# Side-chain swaps in a minibinder against a PHB depolymerase domain protein

The target was the PHB de-polymerase C-terminal domain-containing protein from Paracoccus.

Target sequence: MGESRTSFSSTGPAIPAGRHGRYVARVGFEISRTDDPALEVRERELAVSAFHVLLEFDCPAREARGTVVLPPPLSGVVSRIMRETVLALLPRYRVLVPDWINPRFIPLREGSFGLDANIAAIIGALRAAGPGAGLVALCQSGAPSLAAAAVMAAQGDPAAPAALALLGSPIDPRANPTSLSRHLAGSRPYHLQSLAITPVRHGYPGVGRLVYSADTQESVHATARFRRAFMPGWLSWTPFPDMGEIDRQVPLSDLCSIMVDVDARHFLENIDAVFRRRALATGGLIHDGITVDPGAIRGCALLTIEGIEDRIIAPGQTAAAHALCPRLPPERHLALRIEGCNHLALFGGEAFQTGVAPAIIAWLDRWVG

Starting binder: DDDDDDDDDEENKEFLLALRLFLKFLLRIGKKLKNIKKFKKIVKKLIKEIKANPNNHEKIKDAASETLDKVLELIEEE

Predicted structure:
């Protein structure tokens, strides 16, 4: 049943409709059916932790070929970015998502959420999926996903993924530099980045927690709609760089309605590890005290998908993952570049439906199902 | 009137929302700046352009872009 905004009978006046993202712990995916109306979707919470809920999406009416873990990228609009990928997978695959909890609802005593915690959540989701699962990573989630696969391979973990697909992920931002990657690599002092970080205000369980707030993210997106020529320094303030005319075509009110905070540690560590240090490409990524080595990966089939017109994560940056995995035989490597596909088109719309999703499904069918 | 589905009306609402959020961002930056006088002068010029061209969204966008450039230059100087 479609859901109008619901007033809380025990709490008095309802929160107005359209102001839900920053005011709720999780925005949710609002997926009840696939494009096939015969395939109803069952959503369950498999586990709850301080910083995420492990979600399961499945269709009882069909026998799944296997399970795919789909970790969210670093974004205040995660549910919008991932929705079409979940829908594309569900006709064939059970989907597990470690759905990040909006940090403003997480008390300070729980600690902070950084890159180590992101990697650990992906490993936890893969263990819940069991042996033979696929791992599909969108944009920023690519680096922690490759790290998770590498860590599990080094440990001999039987739940290590059988297939990994990286979509527009900055594995090596120097492979084909963009204005974003050049700015973040040689970024100005932390001053501009510190302007993005604010404490959660009084009135939320997470009061005092440092975040890249939904409010700041909204202002960044609004500012992008006024820029005719974007100065490179601007890009260092957002985990979602200015995506040109496509970002401006999405109603700002829609983005604001689903925007959530991002933990400051997660935001800042991503910029540092991925763009400044290129930690995976240089062998400098540390997880739980141990150096992450993608070269340990032997049993996973690696797919990279890049948009030829992607000016944010340009072709080559994602495909660099292949050189980091020299122990995979040639048939377990595939690097695709999609014509007519910019960054956002990797995650939804016509290029996604006709090129990206079919490639992901074909790879998963071969190695997982 | 009561029907907010008019494309022009919705586009204007989206523009005003974006403008309010942009101005909020500038004020947040201003709290961090040492040279408040120069910042206020830059912002006042933007406000003047908005008042002079209330229905010319392209002119307002140009003024906002110039304002952002000048504010970022001021940040770089500090």
């Amino acid at each position: 049943m479609g859901e109008s905004r619901t007033s809380f009978s025990s709490t008095g006046p309802a929160i107005p409709a359209g102001r839900h993202g920053r005011y709720v712990a999780r925005v949710g995916f609002e997926i009840s059916r696939t494009d096939d109306p015969a395939l109803e979707v069952r959503e369950r919470e498999l586990a709850v932790s301080a910083f995420h809920v492990l979600l399961e999406f499945d269709c009882p009416a069909r026998e799944a070929r296997g399970t795919v873990v789909l970790p969210p990228p670093l974004s205040g609009v995660v549910s919008r970015i991932m929705r079409e990928t979940v829908l594309a997978l569900l006709p064939r695959y059970r989907v597990l998502v470690p759905d990040w909890i909006n940090p403003r609802f997480i008390p300070l005593r729980e600690g902070s959420f950084g890159l180590d915690a992101n990697i650990a959540a992906i490993i936890g989701a893969l263990r819940a999926a069991g042996p033979g699962a696929g791992l599909v990573a969108l944009c920023q989630s690519g680096a922690p996903s490759l790290a998770a696969a590498a860590v599990m391979a080094a440990q001999g973990d039987p739940a290590a993924p059988a297939a990994l697909a990286l979509l527009g992920s900055p594995i090596d931002p120097r492979a084909n530099p963009t204005s974003l990657s050049r700015h973040l690599a040689g970024s100005r002092p932390y001053h501009l980045q510190s302007l993005a970080i604010t404490p959660v205000r009084h009135g939320y369980p997470g009061v005092g927690r440092l975040v890249y707030s939904a409010d700041t993210q909204e202002s960044v997106h609004a500012t992008a709609r006024f820029r005719r020529a974007f100065m490179p320094g601007w890009l260092s303030w957002t985990p979602f760089p200015d995506m040109g005319e496509i970002d401006r075509q999405v109603p700002l009110s829609d983005l604001c309605s689903i925007m959530v905070d991002v933990d400051a540690r997660h935001f800042l560590e991503n910029i540092d590890a991925v763009f400044r240090r290129r930690a995976l490409a240089t062998g400098g990524l540390i997880h739980d005290g141990i150096t992450v080595d993608p070269g340990a990966i032997r049993g996973c089939a690696l797919l990279t998908i890049e948009g030829i017109e992607d000016r944010i994560i340009a072709p080559g940056q994602t495909a660099a993952a292949h050189a980091l995995c020299p122990r995979l035989p040639p048939e377990r490597h595939l690097a695709l570049r999609i014509e007519g596909c910019n960054h956002l088109a990797l995650f939804g719309g016509e290029a996604f439906q006709t090129g990206v999703a079919p490639a992901i499904i074909a790879w998963l069918d071969r190695w997982v199902g | 009137d009561d029907d907010d589905d008019d494309d022009d009306d919705e586009e204007n609402k989206e523009f005003l929302l974006a403008l309010r959020l942009f101005l909020k961002f500038l004020l947040r930056i201003g709290k961090k700046l040492k040279n408040i006088k120069k910042f206020k002068k830059i912002v006042k010029k933007l406000i003047k352009e908005i008042k002079a061209n209330p229905n010319n969204h392209e002119k307002i966008k140009d003024a906002a872009s110039e304002t952002l450039d000048k504010v970022l230059e001021l940040i770089e100087e500090e």

Every structure and every effect on binding described here was computed, not measured.

## Helix 1 beside target residues E218 to F226

The first candidate swapped L to Q at position 21 and K to N at position 24. If these swaps were made, binding would probably be severely compromised. Binder L21 had rested against target E218, A222 and L252, while K24 only grazed target D215. The variant could not be placed reliably on the target. A polar amide may have been a poor substitute for leucine beside A222 and L252, though neither swap was tested alone.

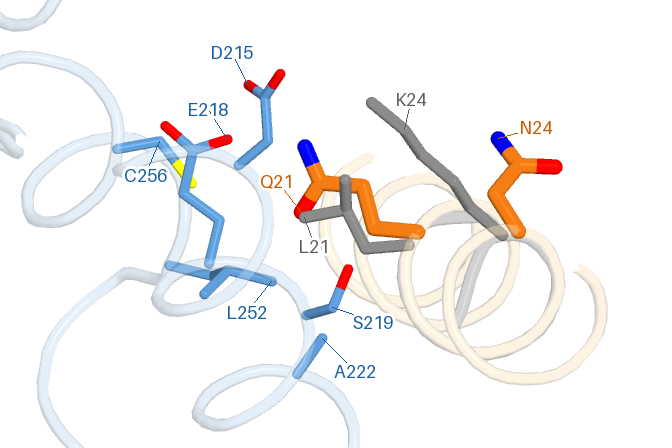
L to Q at position 21 and K to N at position 24, overlaid on the earlier pose, with old side chains gray, new ones orange and target residues, including D215, A222 and L252, blue. These views use one predicted model apiece and draw its polar contacts as dashes; some don't hold up in repeat predictions, and the text doesn't count them.

The next candidate changed L to H at position 21, F to H at 22, F to W at 25 and D to F at 69. Compared with the starting design, it was predicted to reduce affinity greatly, and no dependable complex emerged. Binder F22 had lain against target T223 and F226, F25 against target S219 and W237, and D69 had formed a salt bridge with target R227. Disturbing this nonpolar face while removing a charge pair plausibly cost too much.

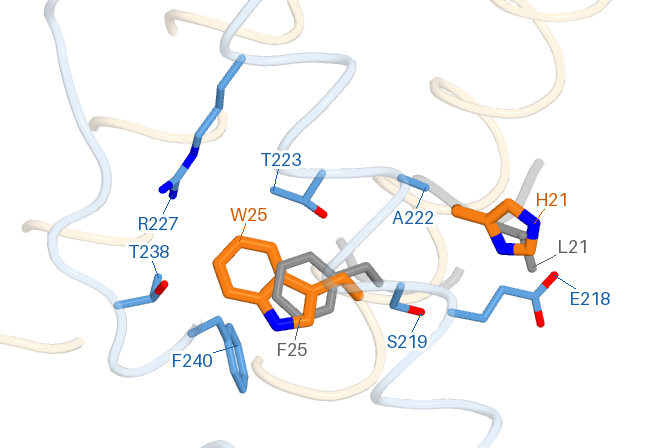
F to W at position 25 and L to H at position 21, near target E218, S219, A222 and T223.

## Helix 3 and the far end of helix 1

Another candidate swapped D to E at position 69 and L to V at position 72. In this variant, the modelled interaction was greatly strengthened. Binder E69 paired with target R228 instead of R227 and also touched M231. V72 met target W237, whereas L72 had made no lasting contact. Elsewhere, binder I75 reached W237, S65 hydrogen-bonded to the target F226 backbone and the D62 backbone bonded to R228, although E76 lost its salt bridge with target R188. The longer acid and shorter nonpolar side chain together seemed to seat helix 3 better. This became the best design so far.

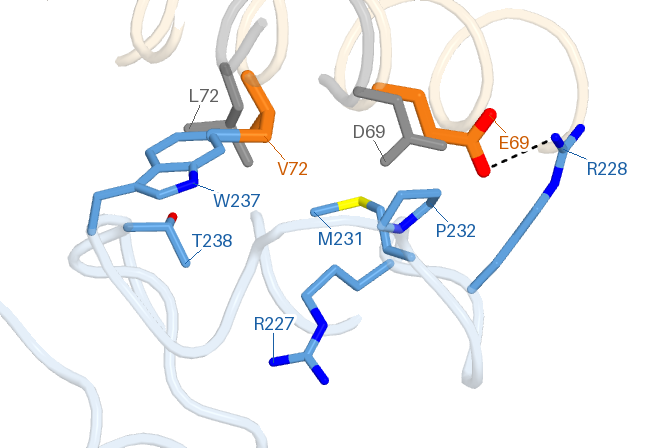
D to E at position 69 and L to V at position 72, near target R227, R228, M231 and W237.

On that background came A to V at position 18, R to M at 28, K to M at 32 and V back to L at 72. With these swaps, binding would probably suffer badly. No trustworthy placement was found. Binder R28 had hydrogen-bonded to target T216 and the L195 backbone, and K32 to the target S194 backbone, bonds that methionine's side chain cannot donate. Disturbing A18 against target F226, or V72 against target W237, may also have contributed.

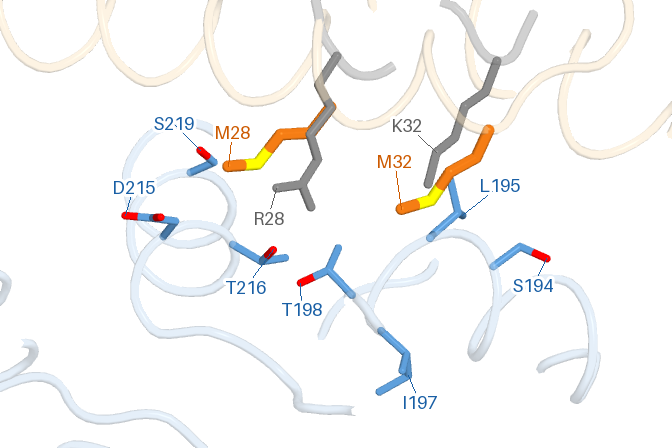
R to M at position 28 and K to M at position 32, near target S194, L195 and T216.

Swapping A to L at position 64 and V to A at position 72 was predicted to reduce affinity sharply compared with the best design so far. Binder L64 still touched target F226, and A72 touched target W234 and W237. However, binder L68 lost its packing against target R227, and E69 its packing against R228. Extra bulk at 64 may have nudged the helix, but these modest changes did not fully explain so large a drop.

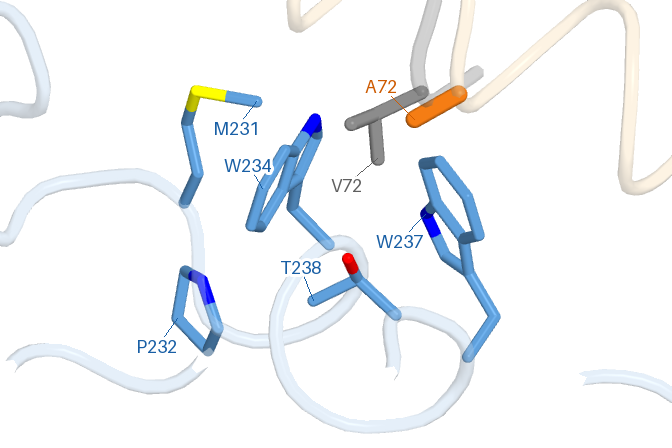
V to A at position 72, near target M231, W234 and W237.

In the candidate with R to H at position 28 and K to N at position 61, the computed interaction was weakened. Binder H28 kept the bond to the target L195 backbone but lost T216. N61 stayed against target F226 and bonded to the R225 backbone, and binder K32 gained a bond to the target I197 backbone. Meanwhile, binder D62, L68 and E69 each lost a contact with target R227 or R228. The new hydrogen bonds apparently did not make up for the losses.

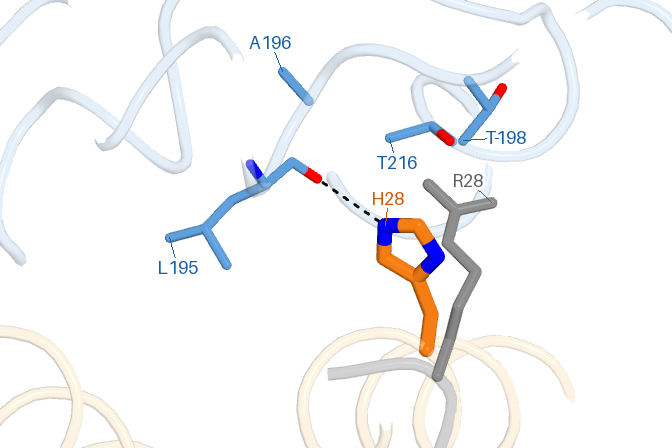
R to H at position 28, near target L195, T198 and T216.

## The binder face around target A222, F226 and L252

The following candidate combined A to Q at position 18, K to R at 24, R to S at 28 and L to V at 46. If these swaps were made, binding would probably be improved. Binder A18 had touched only target F226, whereas Q18 also reached A222, R225 and L252. R24 turned lysine's glancing contact into a salt bridge with target E218 and hydrogen bonds to S219 and the D215 backbone, as arginine's broad charged tip can serve several partners at once. Binder E76 regained target R188, while D62 lost its backbone bond to target R228.

Neither S28 nor V46 made a lasting target contact, so Q18 and R24 were the likelier contributors, though neither was isolated. The bonds of R28 proved dispensable in this setting. All four swaps were carried forward into the new best design so far.

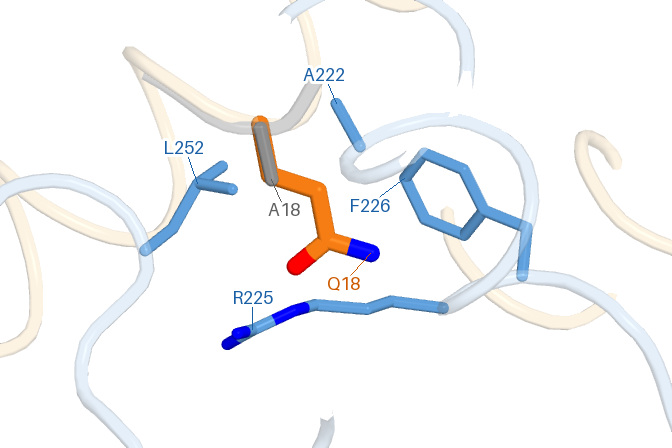
A to Q at position 18, near target A222, R225, F226 and L252.

Next came E to N at position 10, L to W at 19, L to R at 21 and E to W at 66. Compared with the best design so far, this set was predicted to lower affinity steeply, and its bound arrangement was uncertain. Binder E10, L19 and E66 had made little or no target contact, while L21 had sat against target E218 and A222. A long, charged side chain may have fitted poorly there, though the two bulky tryptophans could also have interfered.

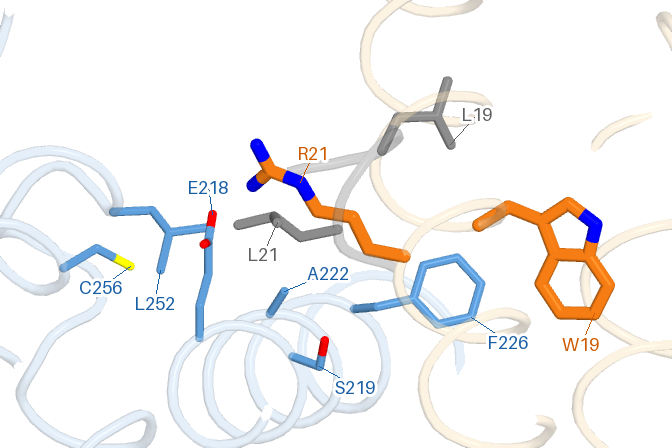
L to R at position 21 and L to W at position 19, near target E218, A222, F226 and L252.

In the candidate with L to F at position 19, F to V at 25, A to G at 64 and E to D at 66, the predicted interaction was much weakened. It gave no reliable complex. The ring of binder F25 had spanned target S219, V220, T223 and W237, a surface valine was probably too small to cover. Glycine at 64 also removed the methyl group facing target F226 and may have loosened helix 3.

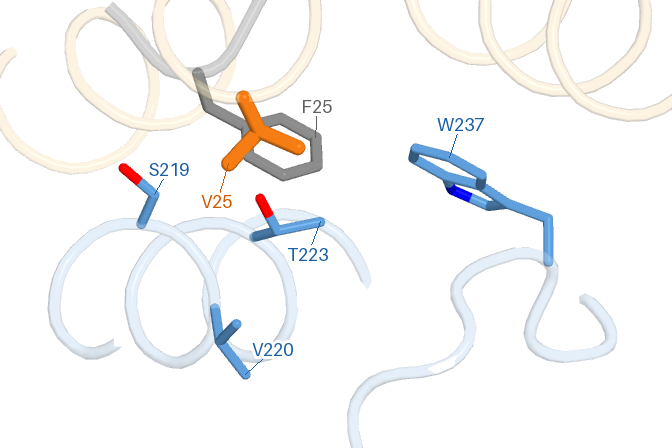
F to V at position 25, near target S219, V220, T223 and W237.

A further candidate swapped E to L at position 14, L to T at 17, I to Q at 29 and E to Y at 69. Were these swaps made, binding would probably be heavily impaired. With no credible placement, only the old contacts offered clues. Binder E14 had hydrogen-bonded to target S253 and the backbone of L252 and S253, and L17 had leaned on the same pair. I29 had only brushed the target. Leucine could not replace the side-chain bonds of E14, nor tyrosine the charge that E69 offered target R228, so both helices may have lost an anchor.

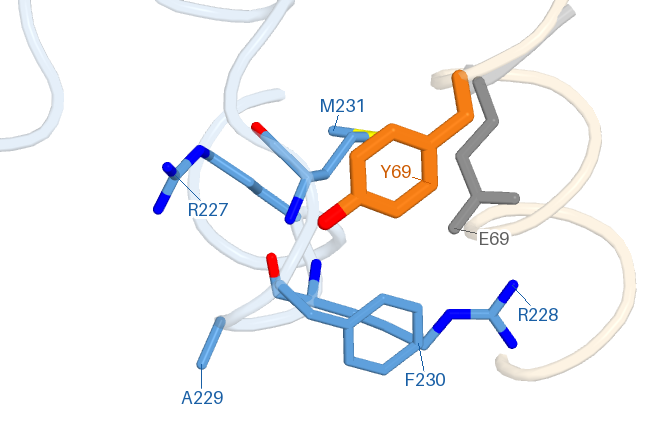
E to Y at position 69, overlaid on the earlier pose near target R227, R228 and M231.

The combination of E to A at position 14, Q to Y at 18, L to M at 21 and A to L at 64 was predicted to leave affinity far below that of the best design so far. Its position on the target was unresolved. Alanine lacked the hydrogen-bonding group of binder E14, and larger side chains at 18 and 64 may have crowded target F226, which both positions had touched.

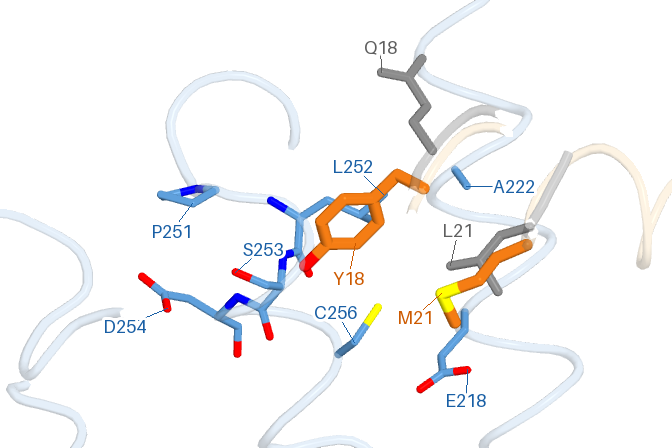
Q to Y at position 18 and L to M at position 21, overlaid on the earlier pose near target E218, A222, P251 and L252.

## Target F226 to W237 and the edges of the interface

In the candidate with A to V at position 64 and V to F at position 72, the modelled interaction was greatly weakened. Binder V72 had nestled against target G233, W234 and W237, but F72 touched only W234, and E69 lost its salt bridge with target R228. V64 still met target F226, and binder L19 and L21 gained packing against target F226 and L252, respectively. The added bulk probably kept helix 3 from settling as before.

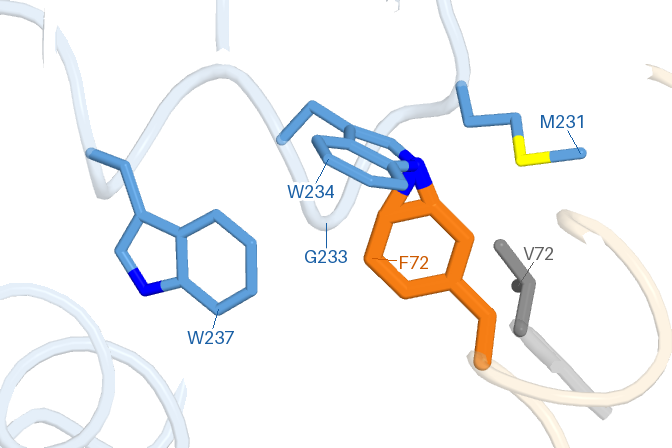
V to F at position 72, near target G233, W234 and W237.

Another candidate changed E to W at position 14, L to F at 19, S to V at 65 and E to W at 66. If these swaps were made, binding would probably fall steeply. No convincing complex was obtained. Binder L19 and E66 had been marginal contacts, but E14 had bonded to the target backbone at L252 and S253, and S65 at F226. Losing that carboxylate and hydroxyl was a plausible cause.

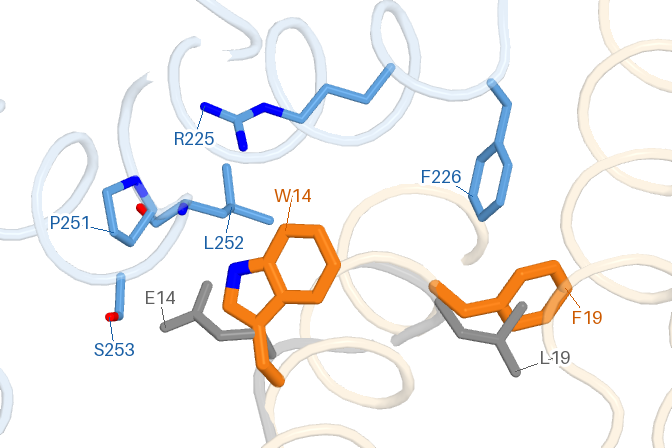
E to W at position 14 and L to F at position 19, overlaid on the earlier pose near target F226, P251, L252 and S253.

Swapping F to N at position 25 and I to L at position 29 was predicted to reduce affinity greatly relative to the best design so far. This candidate also lacked a reliable placement. The swap at 29 was conservative, at a residue that only skimmed target L195 and W237. Losing the broad ring of binder F25 was therefore the likelier cause, consistent with the earlier valine candidate.

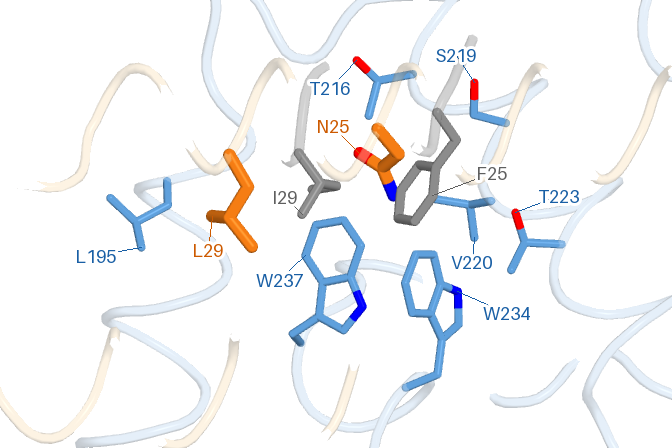
F to N at position 25 and I to L at position 29, near target L195, V220, T223 and W237.

In the candidate with E to Y at position 69 and E to F at position 76, the computed interaction was weakened. Binder Y69 lay against target M231 and W234 but gave up the salt bridge with R228. F76 met target W237 in place of a salt bridge with R188 and a hydrogen bond to S236. Binder F25 gained target F240, while L68 lost target M231. Aromatic packing apparently did not repay the lost charge pairs.

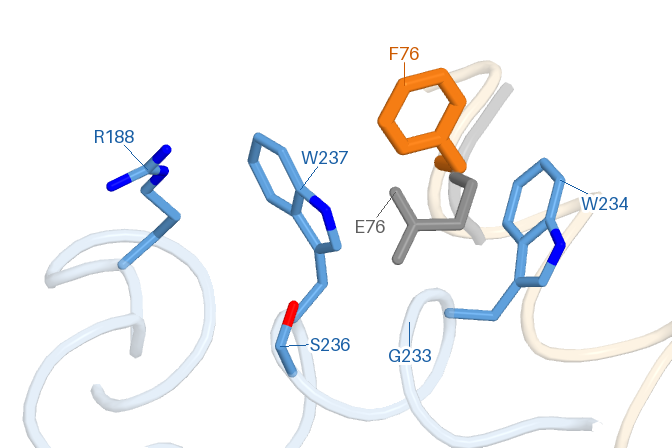
E to F at position 76, near target R188, S236 and W237.

## The interface as a whole

The best design overall carried A to Q at position 18, K to R at 24, R to S at 28, L to V at 46, D to E at 69 and L to V at 72. It was predicted to bind far better than the starting design, with a confidently modelled interface.

Final binder: DDDDDDDDDEENKEFLLQLRLFLRFLLSIGKKLKNIKKFKKIVKKVIKEIKANPNNHEKIKDAASETLEKVVELIEEE

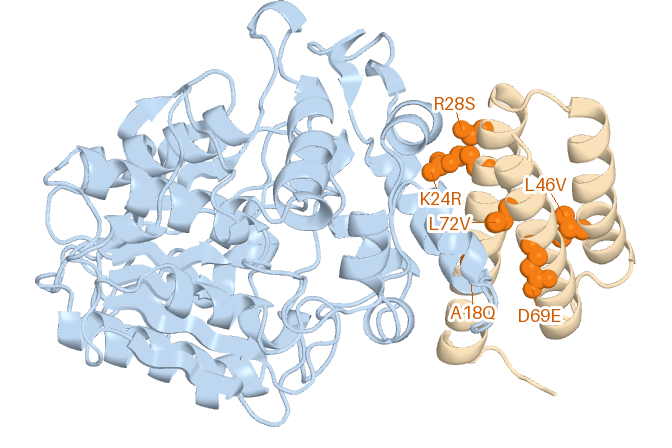
The final complex, with the target pale blue, the binder pale orange and side chains that differ from the start as orange spheres.

The predictions favored a largely nonpolar center on two binder helices. F15, F22 and A64 gathered around target F226, L21 lay against target A222, and F25 covered target V220, T223 and W237. L68, V72 and I75 extended this surface over target W234 and W237, while Q18 reached between target F226 and L252.

Around that center, they favored matched polar partners: E14 for the target backbone at L252 and S253, R24 for target E218, K32 for the target backbone at S194 and L195, S65 for the target F226 backbone, and E69 and E76 for target R228 and R188.

They disfavored candidates that replaced L21 or F25, enlarged A64, moved away from valine at 72, or traded the glutamates at 14, 69 and 76 for nonpolar or aromatic side chains. Because every candidate combined swaps, each of these single-position preferences remained an inference.